# Redesigning a helical minibinder against holo-[acyl-carrier-protein] synthase

The target is holo-[acyl-carrier-protein] synthase from Oceanospirillaceae, an enzyme that loads the phosphopantetheine arm onto acyl carrier protein. The binder is an 89-residue helical minibinder.

Target sequence: MQPLFDSALDAAVVGVGTDILAVARIEAVLARTGERFARRILTPAELQLWQARGCPANFVAKQFAAKEALAKALGTGIGAGVSFQQMEVLRSAAGAPLVTLSGAAADHLQRLGGRQALISLSDDQGLILAFAVLSR

Starting binder sequence: SEEELLEELYNVKTLEELRKAAEKVYEFYIKNASPEDRKKLERLIKMAERKPKTPKEVIKRAETIAMIANFLGFVEIRVELADAAYRLQ

The two are predicted to dock like this:
């Protein structure tokens, strides 16, 4: 079996992942179930922020898309020990996403040789795009 | 109903319960997906159609079905099925 080009060993990036999601899907779910769905996706700190902001659907949509993208970047998706609760996406004072991984998600990052997870979110025309990068 | 299936998924406690609930998700939401969606999901659907023979295969099938549900827009089903599979690993 012949390996791919070795360029990834010279780069700081050890994983990438993306996800795209219509906010309307999350709006519909929250209208039916309220906090049950949100509690599956959001960590306790994220849940507090969500509630403090009046439970906006786009907050949950952004967190869902971000965590799907992070899980894809880890190479696992949600599964193989990785859950939504093992990923926390908060904001810095400057407004940039701050990602903290725990449990199996953190273990997979370390196995990839990564030390940091980064996320970028766009919200346009009712769609959320999440782009995750794992770096050394 | 969707409400009943979601409650079933929420309460899954055994591997056999997971296998049965995942099969219901497949039958109700995936088997009759549009030809367009089935073409896009062909590989994942083939994986989900294989009968699981081991505990690990039951978990993997449930995770695969959850991924298909997500692509089809059944995000509640996606989340609850993935959580049920996670709890039983």
């Amino acid at each position: 079996m012949q390996p791919l080009f070795d360029s990834a060993l010279d780069a700081a990036v050890v994983g990438v992942g993306t996800d795209i999601l219509a906010v309307a899907r999350i709006e519909a779910v929250l209208a039916r179930t309220g906090e049950r769905f949100a509690r599956r996706i959001l960590t306790p700190a994220e849940l507090q922020l969500w509630q403090a902001r009046g439970c906006p659907a786009n907050f949950v949509a952004k967190q869902f898309a971000a965590k799907e993208a992070l899980a894809k970047a880890l190479g696992t998706g949600i599964g193989a020990g990785v859950s939504f609760q093992q990923m926390e996406v908060l904001r810095s004072a400057a407004g940039a996403p701050l990602v903290t991984l725990s449990g199996a998600a953190a273990d997979h990052l370390q196995r990839l040789g990564g030390r940091q997870a980064l996320i970028s979110l766009s919200d346009d025309q009712g769609l959320i795009l999440a782009f995750a990068v794992l770096s050394r | 109903s969707e409400e009943e299936l979601l409650e079933e998924l929420y309460n899954v406690k055994t591997l056999e319960e997971l296998r049965k609930a995942a099969e219901k998700v497949y039958e109700f939401y995936i088997k009759n997906a549009s030809p367009e969606d089935r073409k896009k999901l062909e590989r994942l659907i083939k994986m989900a159609e294989r009968k699981p023979k081991t505990p690990k295969e039951v978990i993997k099938r449930a995770e695969t079905i959850a991924m298909i549900a997500n692509f089809l827009g059944f995000v509640e089903i996606r989340v609850e099925l993935a959580d049920a599979a996670y709890r039983l690993q």

Every structure and every verdict on binding below is computed; none is an experimental measurement.

## The site

The part of the target facing the starting binder combines positive charge with greasy surface. Arg32, Arg36 and Arg40 of the target supply the charge. Val29, Phe37, Ile41, Phe64, Ile78 and Phe84 supply the nonpolar surface, and a small-residue loop runs through Gly79, Ala80, Gly81 and Ser83.

The starting binder answers with two helices above all. On helix 1, Glu2 and Glu7 form salt bridges with target Arg32 and Arg36, while Tyr10 lies against Arg40. On helix 5, Val75 and Val79 cover the nonpolar surface, Glu76, Glu80 and Asp83 pair with target arginines, Arg78 pairs with target Glu68, and Tyr86 rests on the loop. Glu63, on helix 4, sits against Gly79 and hydrogen-bonds to the backbone of Ala80. Binder Arg87 is an oddity, a positive charge close to target Arg40.

Each trial below is compared with the parent sequence, meaning the best design at that point.

## Trial 1: Glu2Trp, Glu63Ile and Gln89Asp

After Glu2Trp, Glu63Ile and Gln89Asp, the binder is predicted to show a large loss in affinity relative to the parent sequence, which stays as it was. In the parent, Glu2 pairs with target Arg32, Glu63 holds the Gly79-Ala80 loop, and Gln89 only grazes Gly81. With all three replaced, the model settles on no reliable placement. Losing two acidic groups that engage the target is a likely contributor, but the three effects cannot be separated.

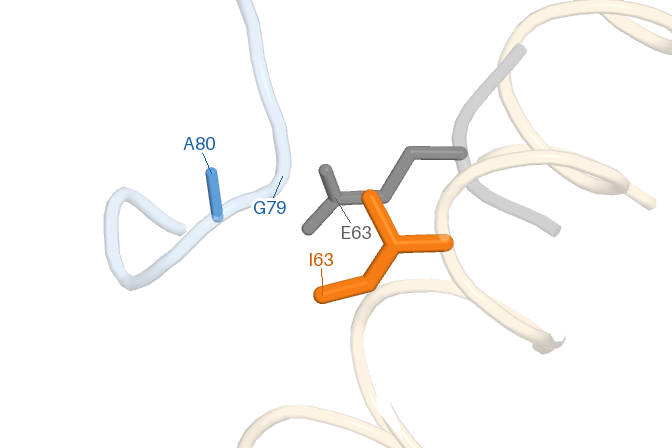
Glu63Ile in close-up, with the old side chain in gray, the new one in orange, and target residues Gly79 and Ala80 in blue. Here and below, any dashes link polar atoms that lie close in one sampled model; some don't hold up in repeat predictions, and the text doesn't count them.

## Trial 2: Val75Leu

Val75Leu leaves a binder predicted to be stronger, and it enters the parent sequence. Position 75 is on helix 5, where valine touches target Phe37. Leucine keeps that contact and adds Arg25 and Phe64. The longer nonpolar side chain probably covers more of this greasy surface.

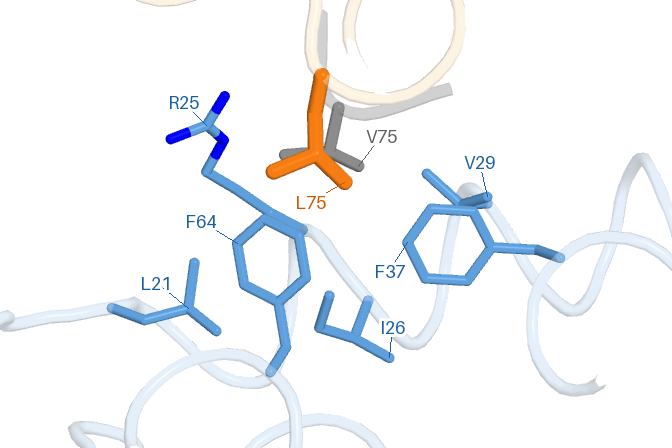
Val75Leu beside target residues Leu21, Arg25, Ile26, Val29, Phe37 and Phe64.

## Trial 3: Gln89Lys

Change: Gln89Lys. Predicted effect on the binder's hold on the target: looser, so the parent sequence is kept. Gln89, at the binder's C-terminal end, makes only slight contact with target Gly81. Lysine lies more fully against both Ala80 and Gly81, yet the prediction worsens. The contacts do not explain this result.

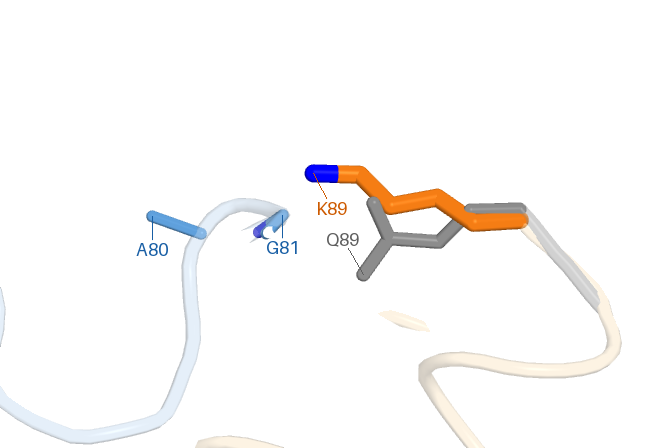
Gln89Lys beside target residues Ala80 and Gly81.

## Trial 4: Tyr10Gln, Glu63Val and Leu75Met

Introduced into the parent sequence, Tyr10Gln, Glu63Val and Leu75Met together produce a large predicted loss in binding, and none is carried forward. Before the change, Tyr10 lies along target Arg36 and Arg40, Glu63 holds the loop at Gly79 and Ala80, and Leu75 covers Arg25, Phe37 and Phe64. Afterwards the complex has no dependable modelled arrangement. The set removes an aromatic ring and an acidic group from the interface, which may well matter, though no single replacement can be blamed.

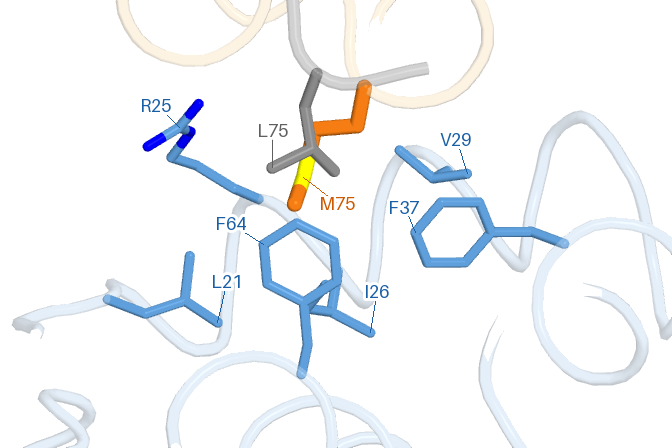
Leu75Met beside target residues Leu21, Arg25, Ile26, Val29, Phe37 and Phe64.

## Trial 5: Glu76Ala

After Glu76Ala, the binder is predicted to show a gain in affinity over the parent sequence, and alanine is carried forward. On helix 5, Glu76 lies against target Val29 and forms a salt bridge with Arg32. Alanine gives up that bridge and makes only light contact with Val29, Arg32, Thr33 and Phe37. Meanwhile, binder Glu2 now pairs with Arg32. A small nonpolar side chain probably suits this spot better, with the arginine's charge answered from helix 1 instead.

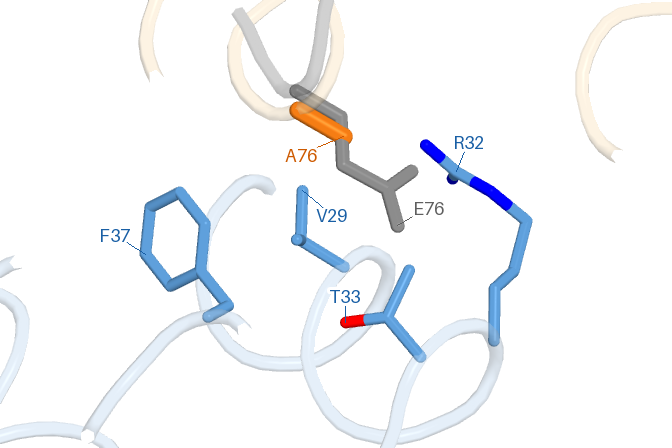
Glu76Ala beside target residues Val29, Arg32, Thr33 and Phe37.

## Trial 6: Ser34Thr, Glu63Arg and Asn70Leu

Ser34Thr, Glu63Arg and Asn70Leu leave a binder predicted to be much weaker, so the parent sequence stands. Ser34 has no lasting contact with the target, and Asn70 only brushes Phe64 and Glu68. Glu63 is the one with a clear role, at Gly79 and the backbone of Ala80. The new combination yields no trustworthy placement. Swapping the acid at 63 for a longer, positively charged side chain is a plausible cause, but this trial does not isolate it.

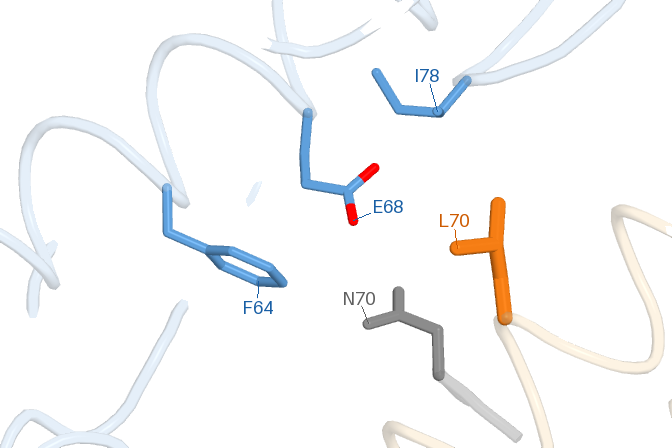
Asn70Leu, laid onto the earlier design's pose, beside target residues Phe64, Glu68 and Ile78.

## Trial 7: Ala76Glu, Val79Arg and Tyr86Ile

Change: Ala76Glu, Val79Arg and Tyr86Ile. Predicted effect on the binder's hold on the target: much looser, and the parent sequence is retained. Val79 is central to helix 5, touching target Phe37, Arg40, Ile41, Phe64 and Phe84, while Tyr86 covers Gly81 and Ser83. With the three replacements the predicted interface is no longer defined. Placing a charged arginine among so many nonpolar target residues is probably costly, although the other two changes may share in the loss.

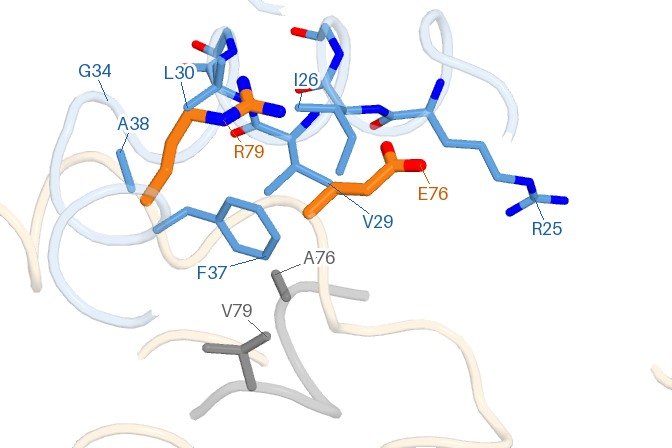
Val79Arg and Ala76Glu, laid onto the earlier design's pose, beside target residues Arg25, Ile26, Glu27, Val29, Leu30, Ala31, Gly34, Phe37 and Ala38.

## Trial 8: Tyr10Trp, Ala76Ile and Val79Ile

Introduced into the parent sequence, Tyr10Trp, Ala76Ile and Val79Ile produce a large predicted loss in binding; all three are dropped. Tyr10 sits on target Arg36 and Arg40, Ala76 lightly meets the Val29 to Phe37 stretch, and Val79 fills in around Phe37 and its neighbors. The model finds no convincing pose for the variant. Each new side chain is bulkier than the old one while remaining largely nonpolar, so crowding is a reasonable inference, with its location unknown.

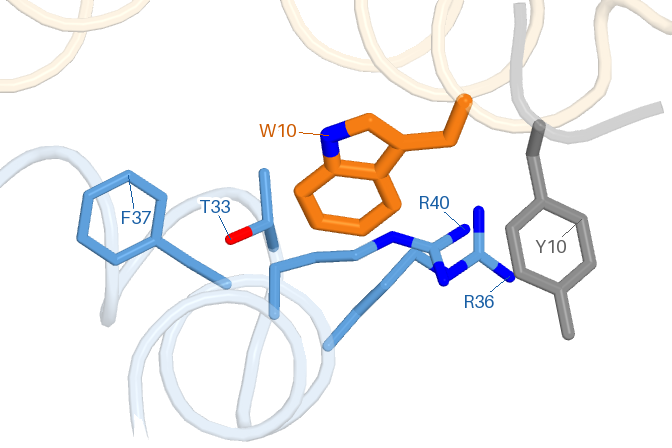
Tyr10Trp, laid onto the earlier design's pose, beside target residues Thr33, Arg36, Phe37 and Arg40.

## Trial 9: Glu7Arg, Tyr10Lys and Leu75Ile

After Glu7Arg, Tyr10Lys and Leu75Ile, the binder is predicted to show a large loss in affinity relative to the parent sequence, which does not change. Glu7 forms a salt bridge with target Arg36, Tyr10 lies on Arg36 and Arg40, and Leu75 touches Phe37 and Phe64. The altered binder has no clear predicted seat on the target. Two new positive charges on helix 1 would face target arginines, so repulsion is a likely factor; the part played by isoleucine is unresolved.

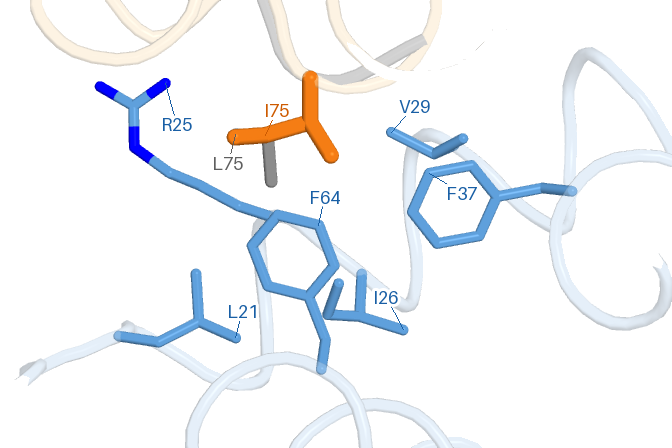
Leu75Ile, laid onto the earlier design's pose, beside target residues Leu21, Arg25, Ile26, Val29, Phe37 and Phe64.

## Trial 10: Ile77Met

Ile77Met leaves a binder predicted to be much weaker, and isoleucine is kept. Ile77 is on helix 5 but has no stable contact with the target. Methionine does find target residues, namely Ile20, Leu127 and Leu129, but in a different pose. The new nonpolar contacts evidently do not compensate in the prediction, and the changed placement is the likeliest reason.

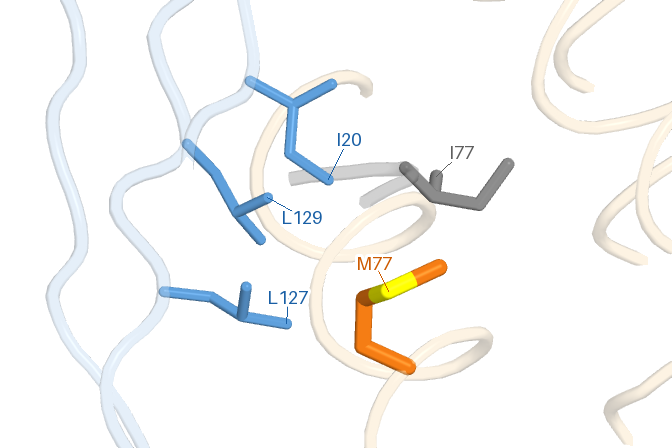
Ile77Met, with the old binder laid onto the new pose, beside target residues Ile20, Leu127 and Leu129.

## Trial 11: Asn70Leu, Phe71Asn and Arg78Phe

Change: Asn70Leu, Phe71Asn and Arg78Phe. Predicted effect on the binder's hold on the target: tighter, and all three enter the parent sequence. On helix 5, Arg78 forms a salt bridge with target Glu68 and lies against Ile78. Phenylalanine gives up the bridge but contacts Phe64, Glu68, Ile78 and Phe84. Position 70 still only skims Phe64 and Glu68, and position 71 has no steady contact before or after. An aromatic ring probably suits this nonpolar patch, but the gain belongs to the set, since no trial separates its members.

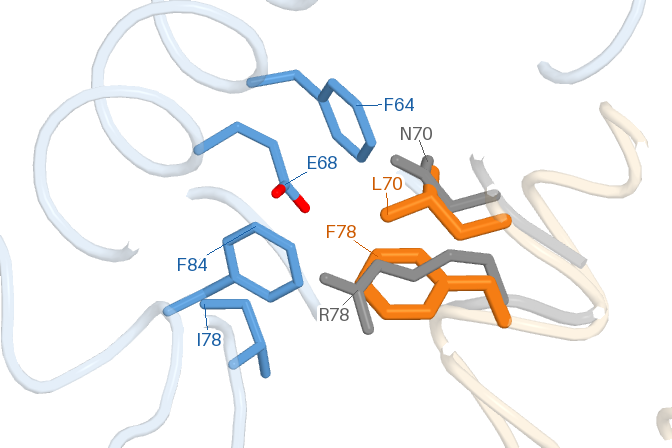
Arg78Phe and Asn70Leu beside target residues Phe64, Glu68, Ile78 and Phe84.

## Trial 12: Ala76Gly

Introduced into the parent sequence, Ala76Gly produces a predicted loss in binding, so alanine remains. Alanine lightly touches target Val29, Arg32, Thr33 and Phe37; glycine keeps only faint contact with Val29 and Phe37. Removing even this small side chain probably sacrifices useful nonpolar contact.

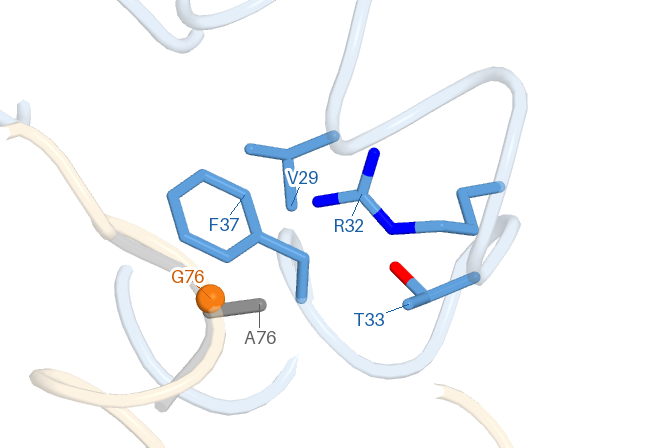
Ala76Gly beside target residues Val29, Arg32, Thr33 and Phe37.

## Trial 13: Met67Ile, Ala82Gly and Tyr86Asp

After Met67Ile, Ala82Gly and Tyr86Asp, the binder is predicted to show about the same affinity as the parent sequence, which is retained. The pose shifts, and contacts are traded. Asp86 forms a salt bridge with target Arg40 in place of tyrosine's contacts with Gly81, Ser83 and Gln86. The backbone of Gly82 hydrogen-bonds to Arg40, Ile67 grazes Ile78 and Gly79, and Leu70 gains Phe64, Ile78 and Phe84. In return, Glu2 loses Arg32 and Glu63 loses the loop. These gains and losses seem roughly to cancel.

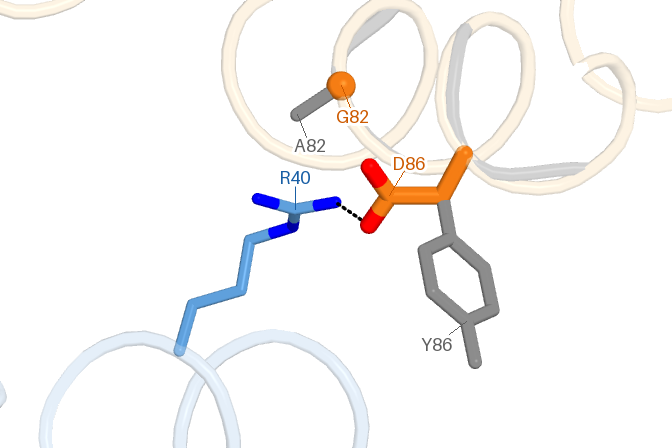
Tyr86Asp and Ala82Gly, with the old binder laid onto the new pose, beside target residue Arg40.

## Trial 14: Glu63Arg

Glu63Arg leaves a binder predicted to be much weaker, and glutamate stays. This time the replacement stands alone. Glu63 touches target Gly79 and hydrogen-bonds to the backbone of Ala80; with arginine, no pose can be relied on. Arginine is longer and reverses the charge, so it probably cannot take over glutamate's role beside this loop.

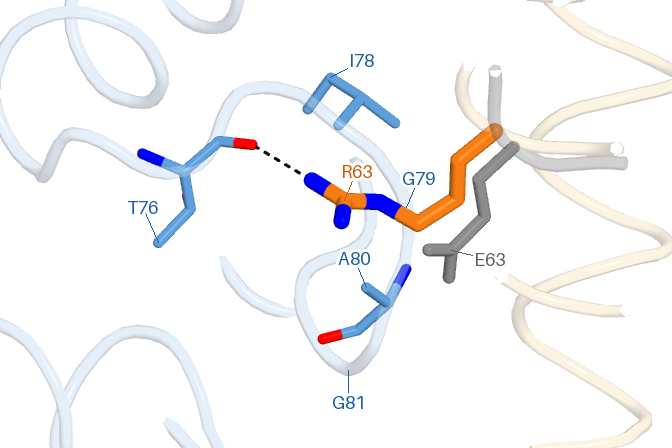
Glu63Arg beside target residues Thr76, Ile78, Gly79, Ala80 and Gly81.

## Trial 15: Tyr29Leu

Change: Tyr29Leu. Predicted effect on the binder's hold on the target: looser, so tyrosine is kept. Position 29 is on helix 2 and has no steady contact with the target in either form. The one recorded difference is remote: binder Tyr86 loses its hydrogen bond to target Gln86. That is thin evidence, and the contacts do not settle the cause.

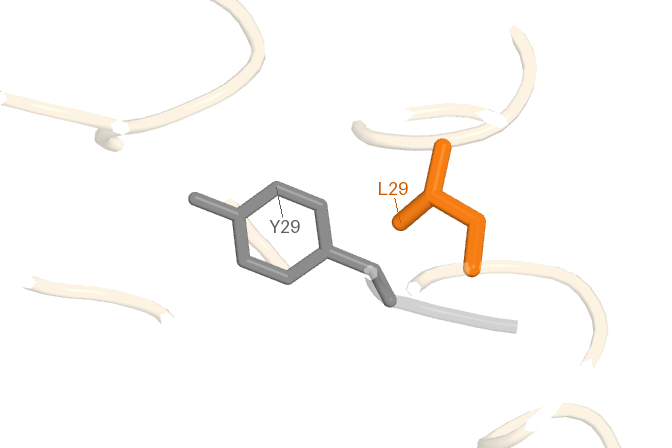
Tyr29Leu on helix 2, with no target residue close enough to be drawn.

## Trial 16: Ala82Gly

Introduced into the parent sequence, Ala82Gly produces a large predicted loss in binding and is not adopted. Ala82, on helix 5, lightly touches target Ile78; Gly82 lightly touches Arg40 instead, in a shifted pose. Glu80 gains a salt bridge with Arg36, but Glu63 loses Gly79 and Ala80, and Phe78 loses Phe64. Glycine makes helices more flexible, which may contribute to the shift. The same replacement sits within the neutral set of Trial 13, so its partners there may offset its cost.

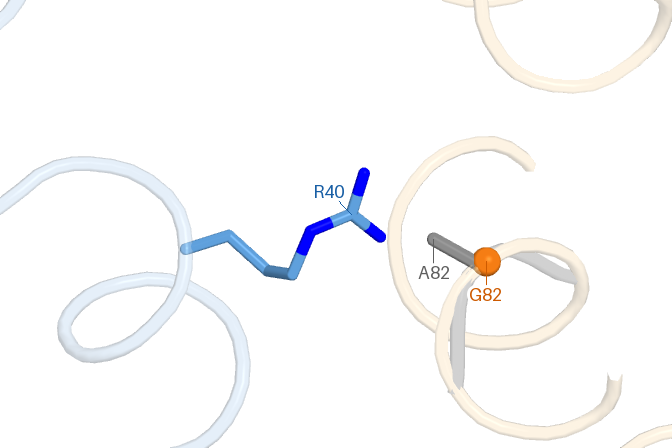
Ala82Gly, with the old binder laid onto the new pose, beside target residue Arg40.

## Trial 17: Glu42Ala

After Glu42Ala, the binder is predicted to show parity in affinity with the parent sequence, which is left unchanged. Glu42, on helix 3, has no steady target contact, and neither does alanine. The Tyr86 hydrogen bond to target Gln86 disappears here too, this time without a predicted penalty. Its loss alone is therefore a weak explanation for Trial 15.

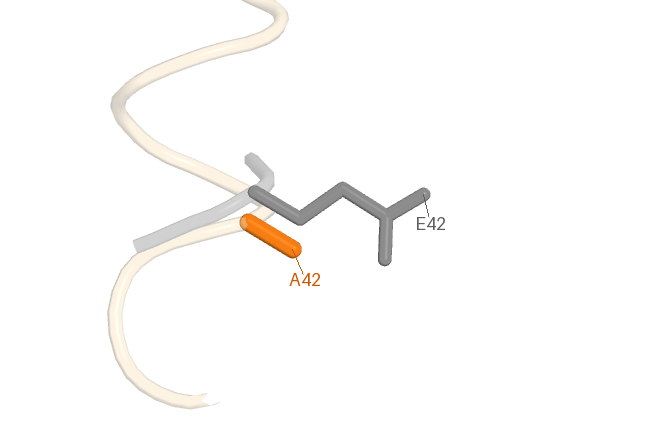
Glu42Ala on helix 3, with no target residue close enough to be drawn.

## Trial 18: Val12Ala

Val12Ala leaves a binder predicted to be about equally good, and the parent sequence keeps its valine. Position 12 lies in a loop and has no steady contact with the target before or after, which is consistent with the neutral result.

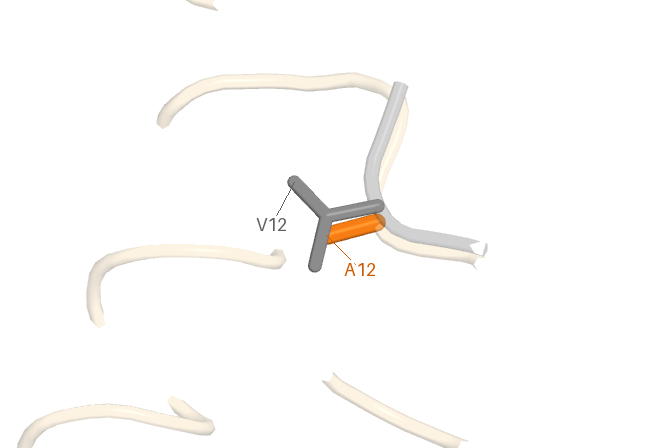
Val12Ala in its loop, with no target residue close enough to be drawn.

## Trial 19: Ala76Arg

Change: Ala76Arg. Predicted effect on the binder's hold on the target: much looser, and alanine is kept. Arg76 lies against target Arg32, placing like charges together, and the pose shifts. Glu3 now pairs with Arg32, Leu44 reaches Ala80 and Leu70 meets Phe64, but Glu2 loses Arg32 and Glu63 loses the loop. Charge repulsion at position 76 is the likely driver.

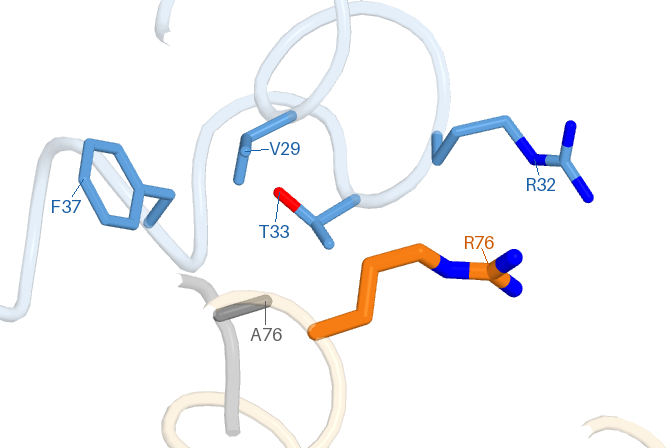
Ala76Arg beside target residues Val29, Arg32, Thr33 and Phe37.

## The resulting design

The best design is the parent sequence as it stood after Trial 11. It differs from the start by Asn70Leu, Phe71Asn, Leu at 75, Ala at 76 and Arg78Phe, and it is predicted to bind far better than the starting binder, with a confidently modelled interface.

Final binder sequence: SEEELLEELYNVKTLEELRKAAEKVYEFYIKNASPEDRKKLERLIKMAERKPKTPKEVIKRAETIAMIALNLGFLAIFVELADAAYRLQ

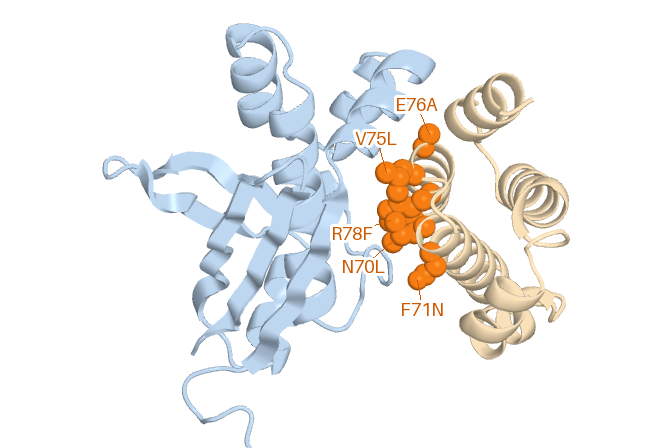
The whole final complex, with the target in pale blue, the binder in pale orange, and the side chains that differ from the start as orange spheres.

## What this target wants from a binder

The predictions favor a nonpolar face on helix 5, ringed by acidic residues. Position 75 calls for a nonpolar side chain, with leucine preferred to valine against Arg25 and Phe37; methionine and isoleucine appear only in losing sets, so they remain unjudged. Position 76 wants to be small: alanine is predicted to beat glutamate, glycine and arginine in single replacements. Phenylalanine at 78 fits the patch of Phe64, Ile78 and Phe84, though its credit is shared with the changes at 70 and 71. Valine at 79 touches much of the same nonpolar surface, and both sets that alter it fare far worse.

Around that face, the target's arginines call for negative charge. Glu2, Glu7, Glu80 and Asp83 supply it in the final model, pairing with Arg32, Arg36 and Arg40. Glu80 and Asp83 are never varied, and Glu2 and Glu7 change only in sets, so their individual worth is inferred from contacts. Tyr10 lies on Arg36 and is likewise altered only in losing sets.

At the Gly79-Ala80 loop, glutamate at 63 is the safest choice: arginine alone brings a large predicted loss, and the sets containing isoleucine or valine also fail. Even so, the neutral set of Trial 13 loses this contact, so other contacts may sometimes compensate. That set also suggests that Tyr86 can give way to aspartate in the right company.

The predictions advise against adding positive charge next to the arginines, bulk or charge at 76, and glycine at 76 or, by itself, at 82. They also advise caution at positions that seem idle. Ile77Met and Tyr29Leu both weaken the predicted binding although neither original side chain steadily touches the target, whereas Glu42Ala and Val12Ala are neutral. More contact is no guarantee either, as Gln89Lys shows.